# Minibinder variants against a cell division protein

The target is a cell division protein with the sequence: MSVVEQYARAHIVTDTDVLIQEDRDAIPVVLRYDPDLDPRAVRFGLPGAHEWTCDRSLLEQGLRAPTGSGEVRVWPCGRVQAVVEFHSAQGVSVVQFESKALLRFLRRTYIAAAEPVRR

The starting minibinder has the sequence: SDNFTLFILTYHNAVKSPEGEIVSLRISVALEKDKKTGERSVDGALVKYGDEIVPFDDVDDAFQSFLRKKGLSKILDKVLNKLRKEGFIPN

A model of the two together, with the target as the first chain:
Amino acid sequence: MSVVEQYARAHIVTDTDVLIQEDRDAIPVVLRYDPDLDPRAVRFGLPGAHEWTCDRSLLEQGLRAPTGSGEVRVWPCGRVQAVVEFHSAQGVSVVQFESKALLRFLRRTYIAAAEPVRR
Amino acid sequence: SDNFTLFILTYHNAVKSPEGEIVSLRISVALEKDKKTGERSVDGALVKYGDEIVPFDDVDDAFQSFLRKKGLSKILDKVLNKLRKEGFIPN
Repeated sequence: MSVVEQYARAHIVTDTDVLIQEDRDAIPVVLRYDPDLDPRAVRFGLPGAHEWTCDRSLLEQGLRAPTGSGEVRVWPCGRVQAVVEFHSAQGVSVVQFESKALLRFLRRTYIAAAEPVRR
Repeated sequence: SDNFTLFILTYHNAVKSPEGEIVSLRISVALEKDKKTGERSVDGALVKYGDEIVPFDDVDDAFQSFLRKKGLSKILDKVLNKLRKEGFIPN
């Protein structure tokens, strides 16, 4: 089974006034899936070596309706955007993604999970 | 750089509920700009009020009524005025 790694452009939501975010404010988030390590988990790598793990099903469900009760919480915003909350001891990071980038990643994880194991 | 963006307004532990509790508020509005025509529109919204999370298809009567019932009419006007100024909803 193959490891999936994908960069997604995302926007950190700051605790600020009314703001329309643009592409120049985007940060790279690394999406990882390693079926040999845990076939049910996906990981988000934020800048500064900050990483969160959640069930793949949580991310998938969260793209359709508000989902999550732990360190990672996901909900759609319109047809084309999703918001992810990353909880830690230091607080909450709120990050916006394009839904199609997350859906493409999920599709790639299912393709990789279906591949025959190499010897 | 393309057809989609997000408008977000966040009040972290800075909103007083009608019951007197301090809660967090986040209003997220998904915005669309048609790449060919330049037409601007709202694609949907989400309100997180404390632990309550409510999605909306638009910033229409349902969205506005929800915020007014929470005593957030001033914040609602701020949201709508920004969206009007930027051309995402009509004046």

All structures and binding outcomes here are computed, not measured.

## Asp43Tyr

The first candidate puts an aromatic ring in place of Asp43, on the binder's third strand. The starting design cannot be placed reliably on the target, so the aspartate's contacts are unknown. In the predictions, Asp43Tyr looks like a worse binder than the start, which remains the running best. Its placement is also uncertain, leaving no contacts to explain the loss.

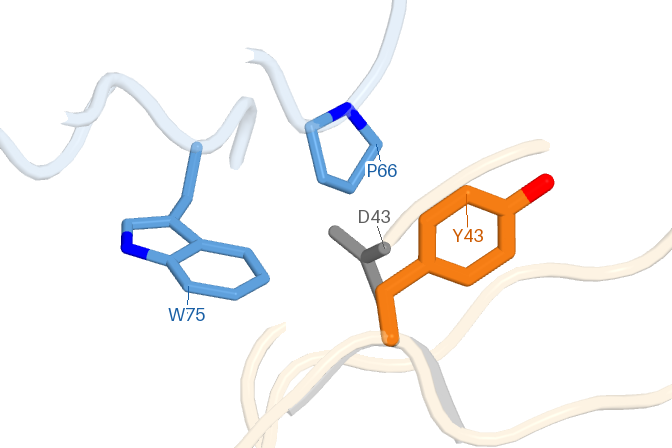
Asp43Tyr near target Pro66 and Trp75, with the old binder overlaid on the new pose, the old side chain in gray, the new one in orange and target residues in blue. These views use one predicted model apiece and draw its polar contacts as dashes; a bond that most other predictions lack is treated as absent in the text.

## Ser28Val

Binder Ser28, on the second strand and without known partners, becomes valine. The short version for Ser28Val: likely no change in predicted binding. Valine generally suits strands, but the binder still has no well-defined position, and the serine stays.

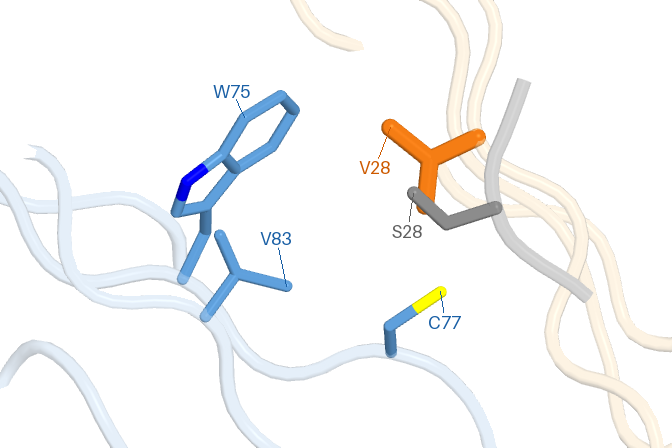
Ser28Val with target Trp75, Cys77 and Val83.

## Ile8Lys

This mutation puts a positive charge on the binder's first strand, replacing Ile8, whose contacts cannot be assigned. Where Ile8Lys is made, predicted affinity slips. Losing a hydrophobic, strand-favoring residue may be the cost, though the modelled complex is too uncertain to say.

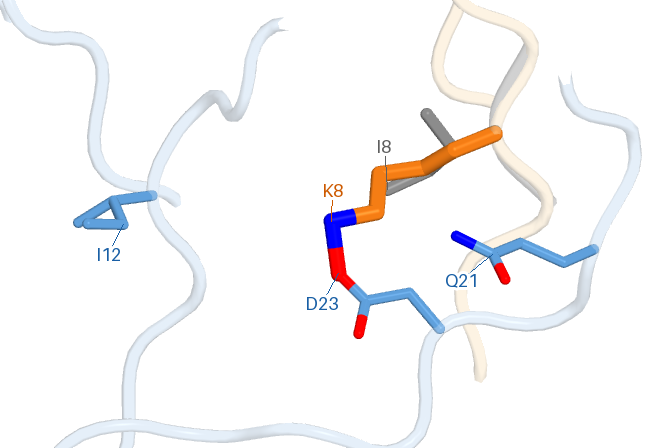
Ile8Lys near target Ile12, Gln21 and Asp23, with the old binder overlaid on the new pose.

## Asp43Trp

Binder Asp43, its partners still unknown, now becomes tryptophan. If this mutation were made, binding would be expected to suffer. No dependable arrangement emerges, but the tyrosine and tryptophan results together suggest that a large aromatic group is a poor substitute for this acid.

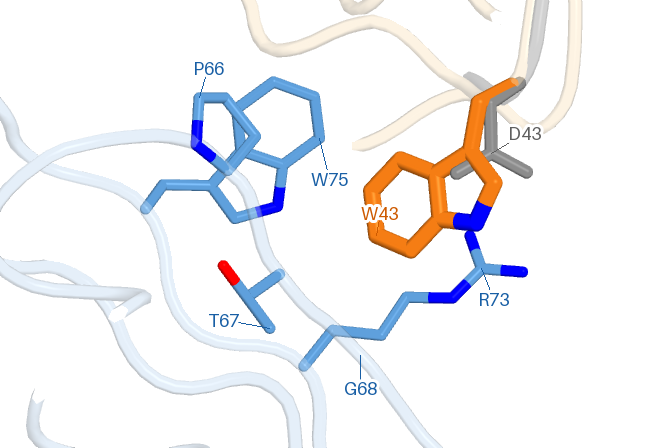
Asp43Trp near target Pro66, Thr67, Gly68, Arg73 and Trp75, with the old binder overlaid on the new pose.

## Leu46Ser

On the binder's third strand, Leu46, which has no assignable contacts, gives way to a small, polar serine. The Leu46Ser variant is predicted to be a far better binder than the running best, and takes its place.

The binder now docks in a defined way, with Ser46 hydrogen-bonding to target Trp75 and resting against target Cys77. Leucine is probably too bulky to let the sheet settle here, whereas serine fits and offers a hydroxyl to a partner.

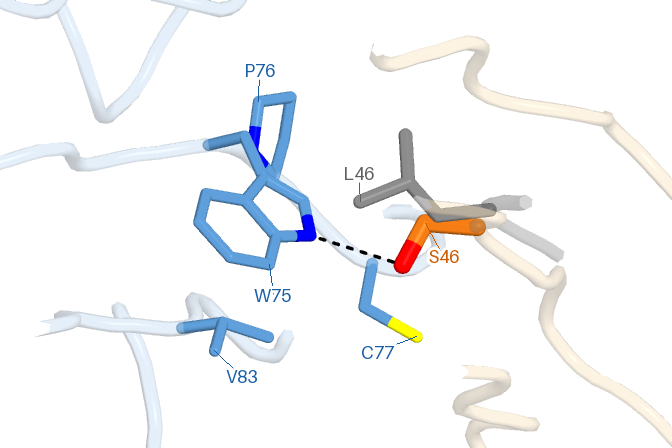
Leu46Ser with target Trp75, Pro76, Cys77 and Val83.

## Thr10Leu

Leucine replaces binder Thr10, a first-strand residue that lies against target Val13 and shares a backbone hydrogen bond with target Leu19. The short version for Thr10Leu: much worse predicted binding, so the threonine stays.

Leucine keeps both local contacts, but binder Ser46 loses its packing against target Cys77. One reading is that the longer side chain shifts the sheet, disturbing the fit some distance from the mutation.

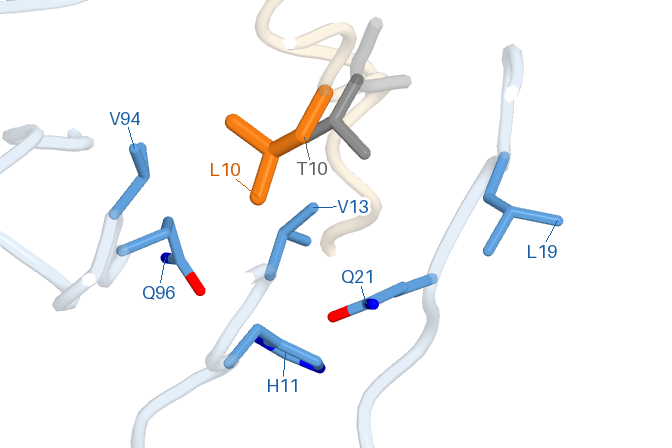
Thr10Leu with target His11, Val13, Leu19, Gln21, Val94 and Gln96.

## Leu31Phe

Binder Leu31, on the second strand, sits against target Ile20 and here becomes phenylalanine. With this mutation, computed affinity falls, and the running best is unchanged.

The ring gives up Ile20 and only grazes target Val80 and Gln81. A new salt bridge from binder Glu32 to target Arg79 does not make up the difference. The rigid ring probably cannot fit where leucine does.

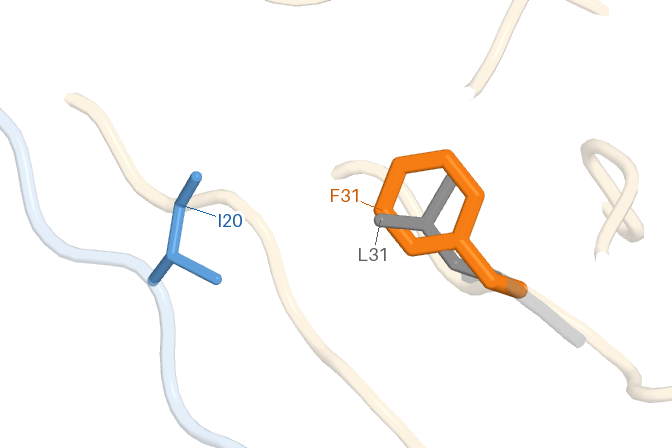
Leu31Phe with target Ile20.

## Ala30Ser

This candidate adds a hydroxyl to binder Ala30, a second-strand residue in contact with target Cys77 and Gln81. If Ala30Ser were made, binding would be expected to improve, and it joins Leu46Ser in the running best.

Serine retains both contacts and adds a hydrogen bond to Gln81, while binder Phe7 comes against target Gln21. The gain plausibly comes from giving the glutamine a polar partner with little added bulk.

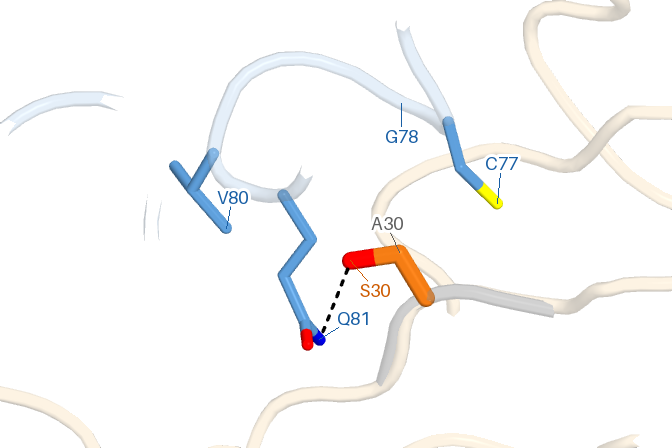
Ala30Ser with target Cys77, Gly78, Val80 and Gln81.

## Glu32Leu

Binder Glu32, on the second strand, only brushes target Val80 and is exchanged for leucine. As modelled, the variant looks like neither a better nor a worse binder than the running best, and is not kept. Leucine's contact with Val80 is just as marginal, so it probably buries little extra surface.

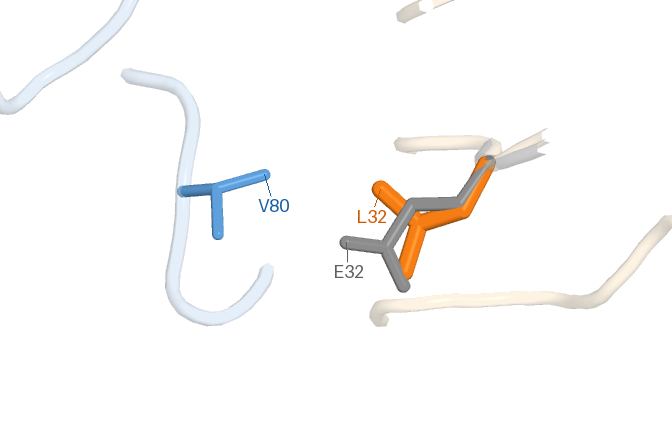
Glu32Leu with target Val80.

## Arg26Leu

Leucine replaces binder Arg26, which reaches from the second strand to target Val94. The short version for Arg26Leu: better predicted binding. It is carried forward with the two serines.

Leu26 lies against target Trp75, whose broad ring probably suits a compact hydrophobic neighbor. Elsewhere, binder Ile8 gains packing on target Gln21, and binder His12 gains contact with target Val13 and a backbone hydrogen bond to target Thr16. Binder Phe7 and Leu31 release target Gln21 and Ile20, respectively. Some of the benefit may therefore come from a reseated first strand.

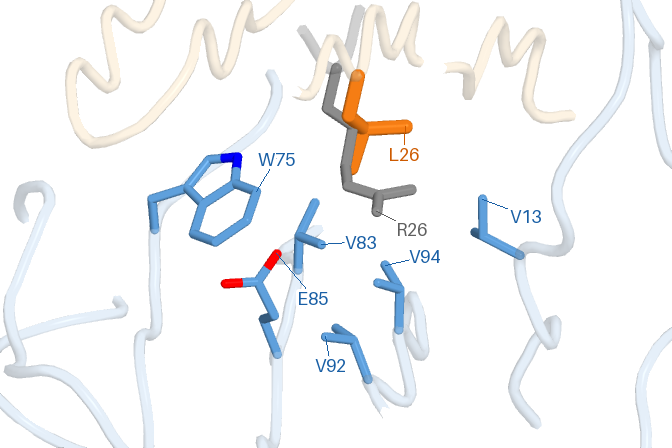
Arg26Leu with target Val13, Trp75, Val83, Glu85, Val92 and Val94.

## Phe56Ile

Binder Phe56, on the fourth strand, skims target Gly78 and becomes isoleucine. Where Phe56Ile is made, predicted affinity is preserved, and the running best stands. Isoleucine has no consistent target contact, although binder Pro55 picks up target Pro76. Position 56 appears peripheral.

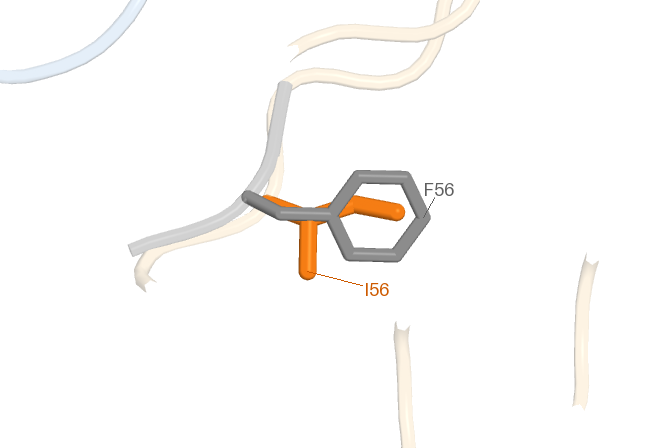
Phe56Ile, with no target residue close enough to draw.

## Asp51Asn

This mutation neutralizes Asp51, a binder loop residue salt-bridged to target Arg73. If it were made, binding would be expected to stay about the same, so it is not adopted. Asparagine hydrogen-bonds to the same arginine, suggesting that a polar partner is enough here.

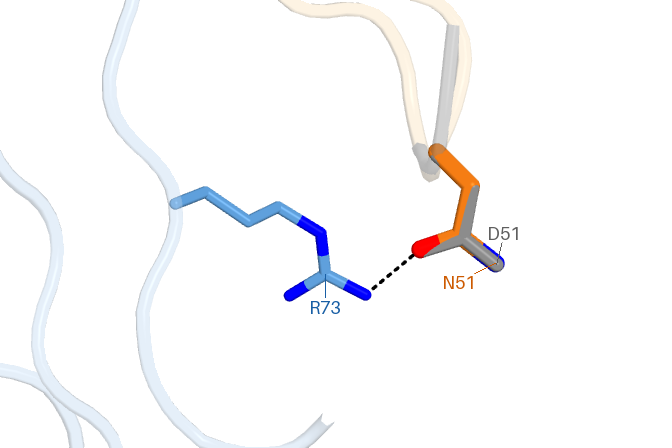
Asp51Asn with target Arg73.

## Asp43Glu

In the running best, binder Asp43 nestles against the target loop of Gly78, Arg79 and Val80, hydrogen-bonding to the backbone of the latter two and forming a salt bridge with Arg79. Glutamate lengthens it by one carbon. The short version for Asp43Glu: likely no change in computed binding, and aspartate stays.

The salt bridge goes, but the loop packing and hydrogen bonds remain. Binder Leu31 regains target Ile20, and binder Ile8 loses its packing on target Gln21. A carboxylate that accepts hydrogen bonds from the loop backbone may matter more than the ion pair. That would also fit the poorer tyrosine and tryptophan results, though those come from a design with no settled placement.

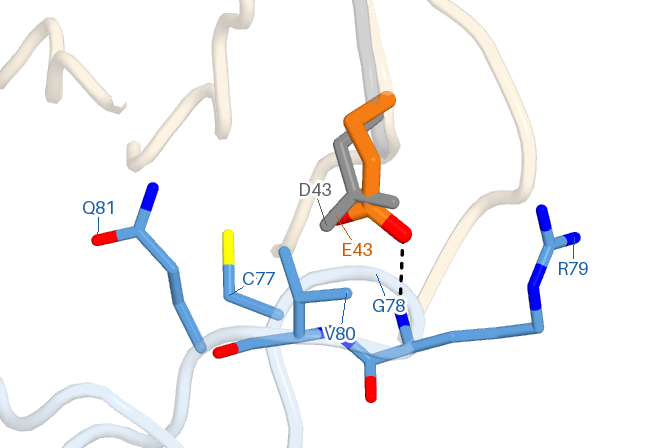
Asp43Glu with target Cys77, Gly78, Arg79, Val80 and Gln81.

## Lys78Leu

Lys78, on the binder's second helix, forms a salt bridge with target Asp17 and is changed to leucine. The variant is predicted to bind about as well as the running best and is set aside. Leucine loses the bridge and scarcely reaches target Val18, and binder Ile8 no longer packs against target Gln21. The ion pair seems to contribute little, as is common for those exposed to water.

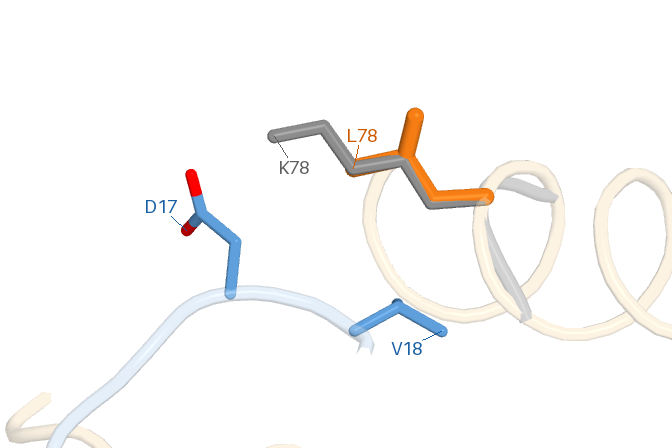
Lys78Leu with target Asp17 and Val18.

## Ile8Val

Binder Ile8 now contacts target His11, Gln21 and Gln96, and pairs with Gln21 through the backbone. When it is trimmed to valine, modelled affinity holds, and isoleucine is retained. Valine loses the packing on Gln21 but keeps the rest. Given the earlier loss with lysine, a branched hydrophobic residue seems to matter more than its exact size.

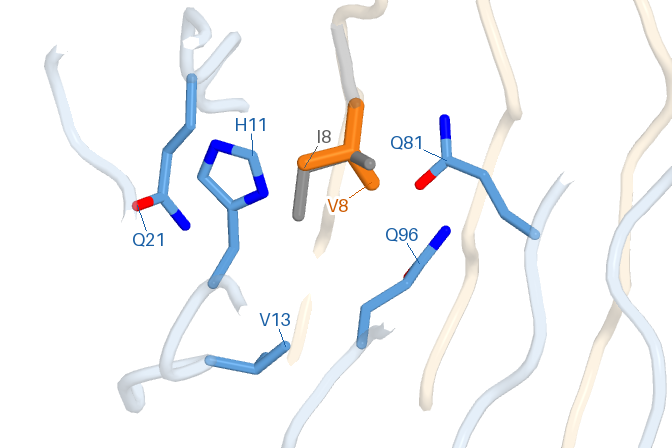
Ile8Val with target His11, Val13, Gln21, Gln81 and Gln96.

## His12Lys

Lysine replaces His12 on the binder's first strand. The histidine touches target Val13, hydrogen-bonds to target Asp15 and pairs through its backbone with target Thr16. If His12Lys were made, predicted binding would be essentially untouched, so histidine stays.

Lysine keeps the Val13 and Thr16 contacts, forms a salt bridge with Asp15 and reaches target Thr14 and Val94. Binder Leu31 regains target Ile20, while binder Ile8 loses its packing on target Gln21. The cost of ordering and desolvating a flexible, charged side chain may offset the added contacts.

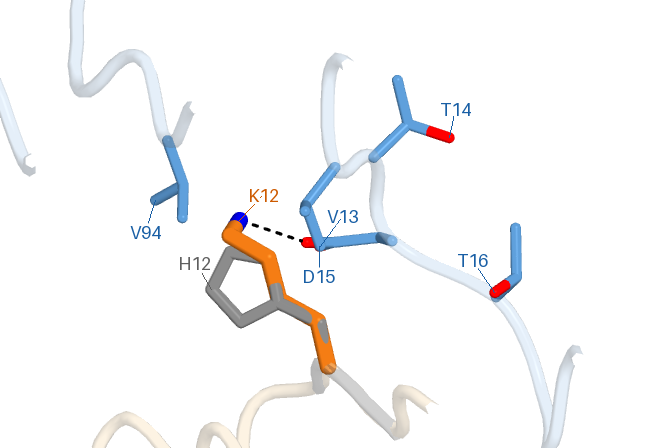
His12Lys with target Val13, Thr14, Asp15, Thr16 and Val94.

## Leu9Ile

Binder Leu9, lying on the first strand against target Val18 and Ile20, becomes its isomer isoleucine. In the predictions, this variant looks level with the running best and is not kept. It holds Ile20 but loses Val18, while binder Glu32 settles against target Val80. These small changes may cancel.

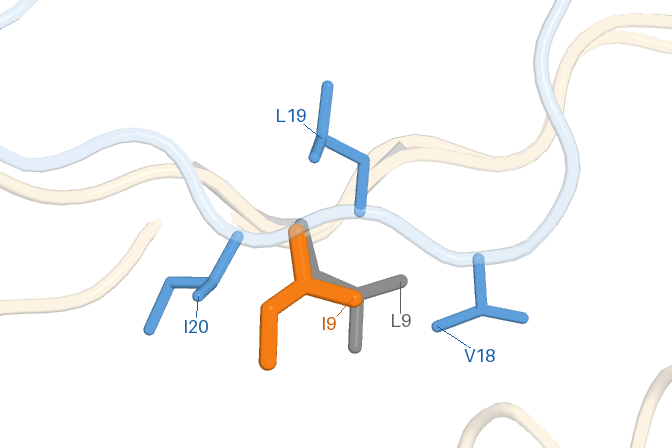
Leu9Ile with target Val18, Leu19 and Ile20.

## Ala45Val

Valine replaces binder Ala45, a third-strand residue in glancing contact with target Cys77 and Gly78. The short version for Ala45Val: no expected change in binding, and alanine stays. Valine engages those residues no more closely, which may explain the result. Elsewhere, binder Asp2 gains a salt bridge with target Lys100, and binder Pro55 leaves target Pro66.

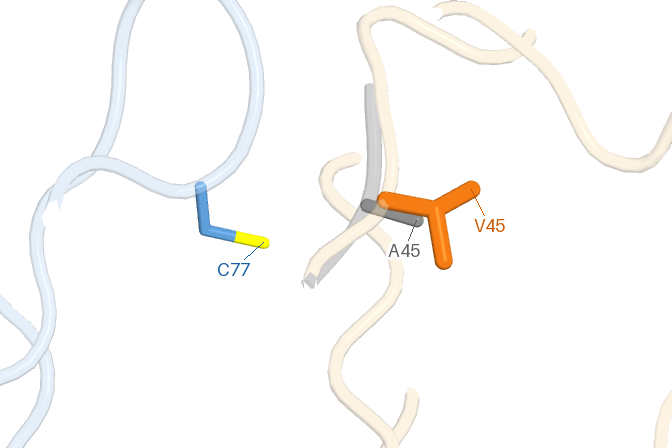
Ala45Val with target Cys77.

## Leu46Ser, Ala30Ser and Arg26Leu together

The best design overall carries these three mutations. It has a confidently modelled interface and is predicted to bind far better than the start.

Its sequence is: SDNFTLFILTYHNAVKSPEGEIVSLLISVSLEKDKKTGERSVDGASVKYGDEIVPFDDVDDAFQSFLRKKGLSKILDKVLNKLRKEGFIPN

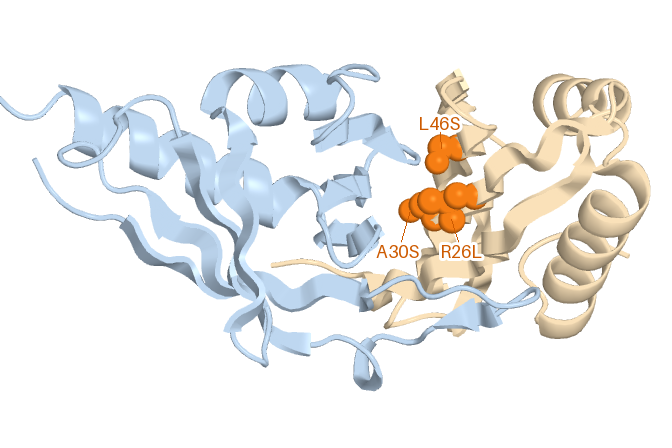
The whole final complex, with the target in pale blue, the binder in pale orange and the side chains from Arg26Leu, Ala30Ser and Leu46Ser as orange spheres.

## What this target wants from a binder

The predictions favor a sheet that fits closely over target Trp75, Cys77 and Gln81. On the binder, that means small hydrogen-bonding side chains at 46, where the gain is largest, and at 30, with a hydrophobic leucine at 26. An acid of either length at binder position 43 engages the backbone of target Arg79 and Val80.

The binder's first strand supplies the other main attachment, with positions 8, 10 and 12 pairing through the backbone with target Gln21, Leu19 and Thr16. The predictions favor threonine at 10 and accept similar aliphatic residues at 8 and 9, and either histidine or lysine at 12.

The binder substitutions to avoid are leucine at 46 or 10, phenylalanine at 31 and, judging from the starting design, large aromatics at 43 or lysine at 8. Variants that add or remove a salt bridge at 12, 43, 51 or 78 leave predicted binding about the same, so close fit and hydrogen bonding appear to deserve more attention than extra charge pairs.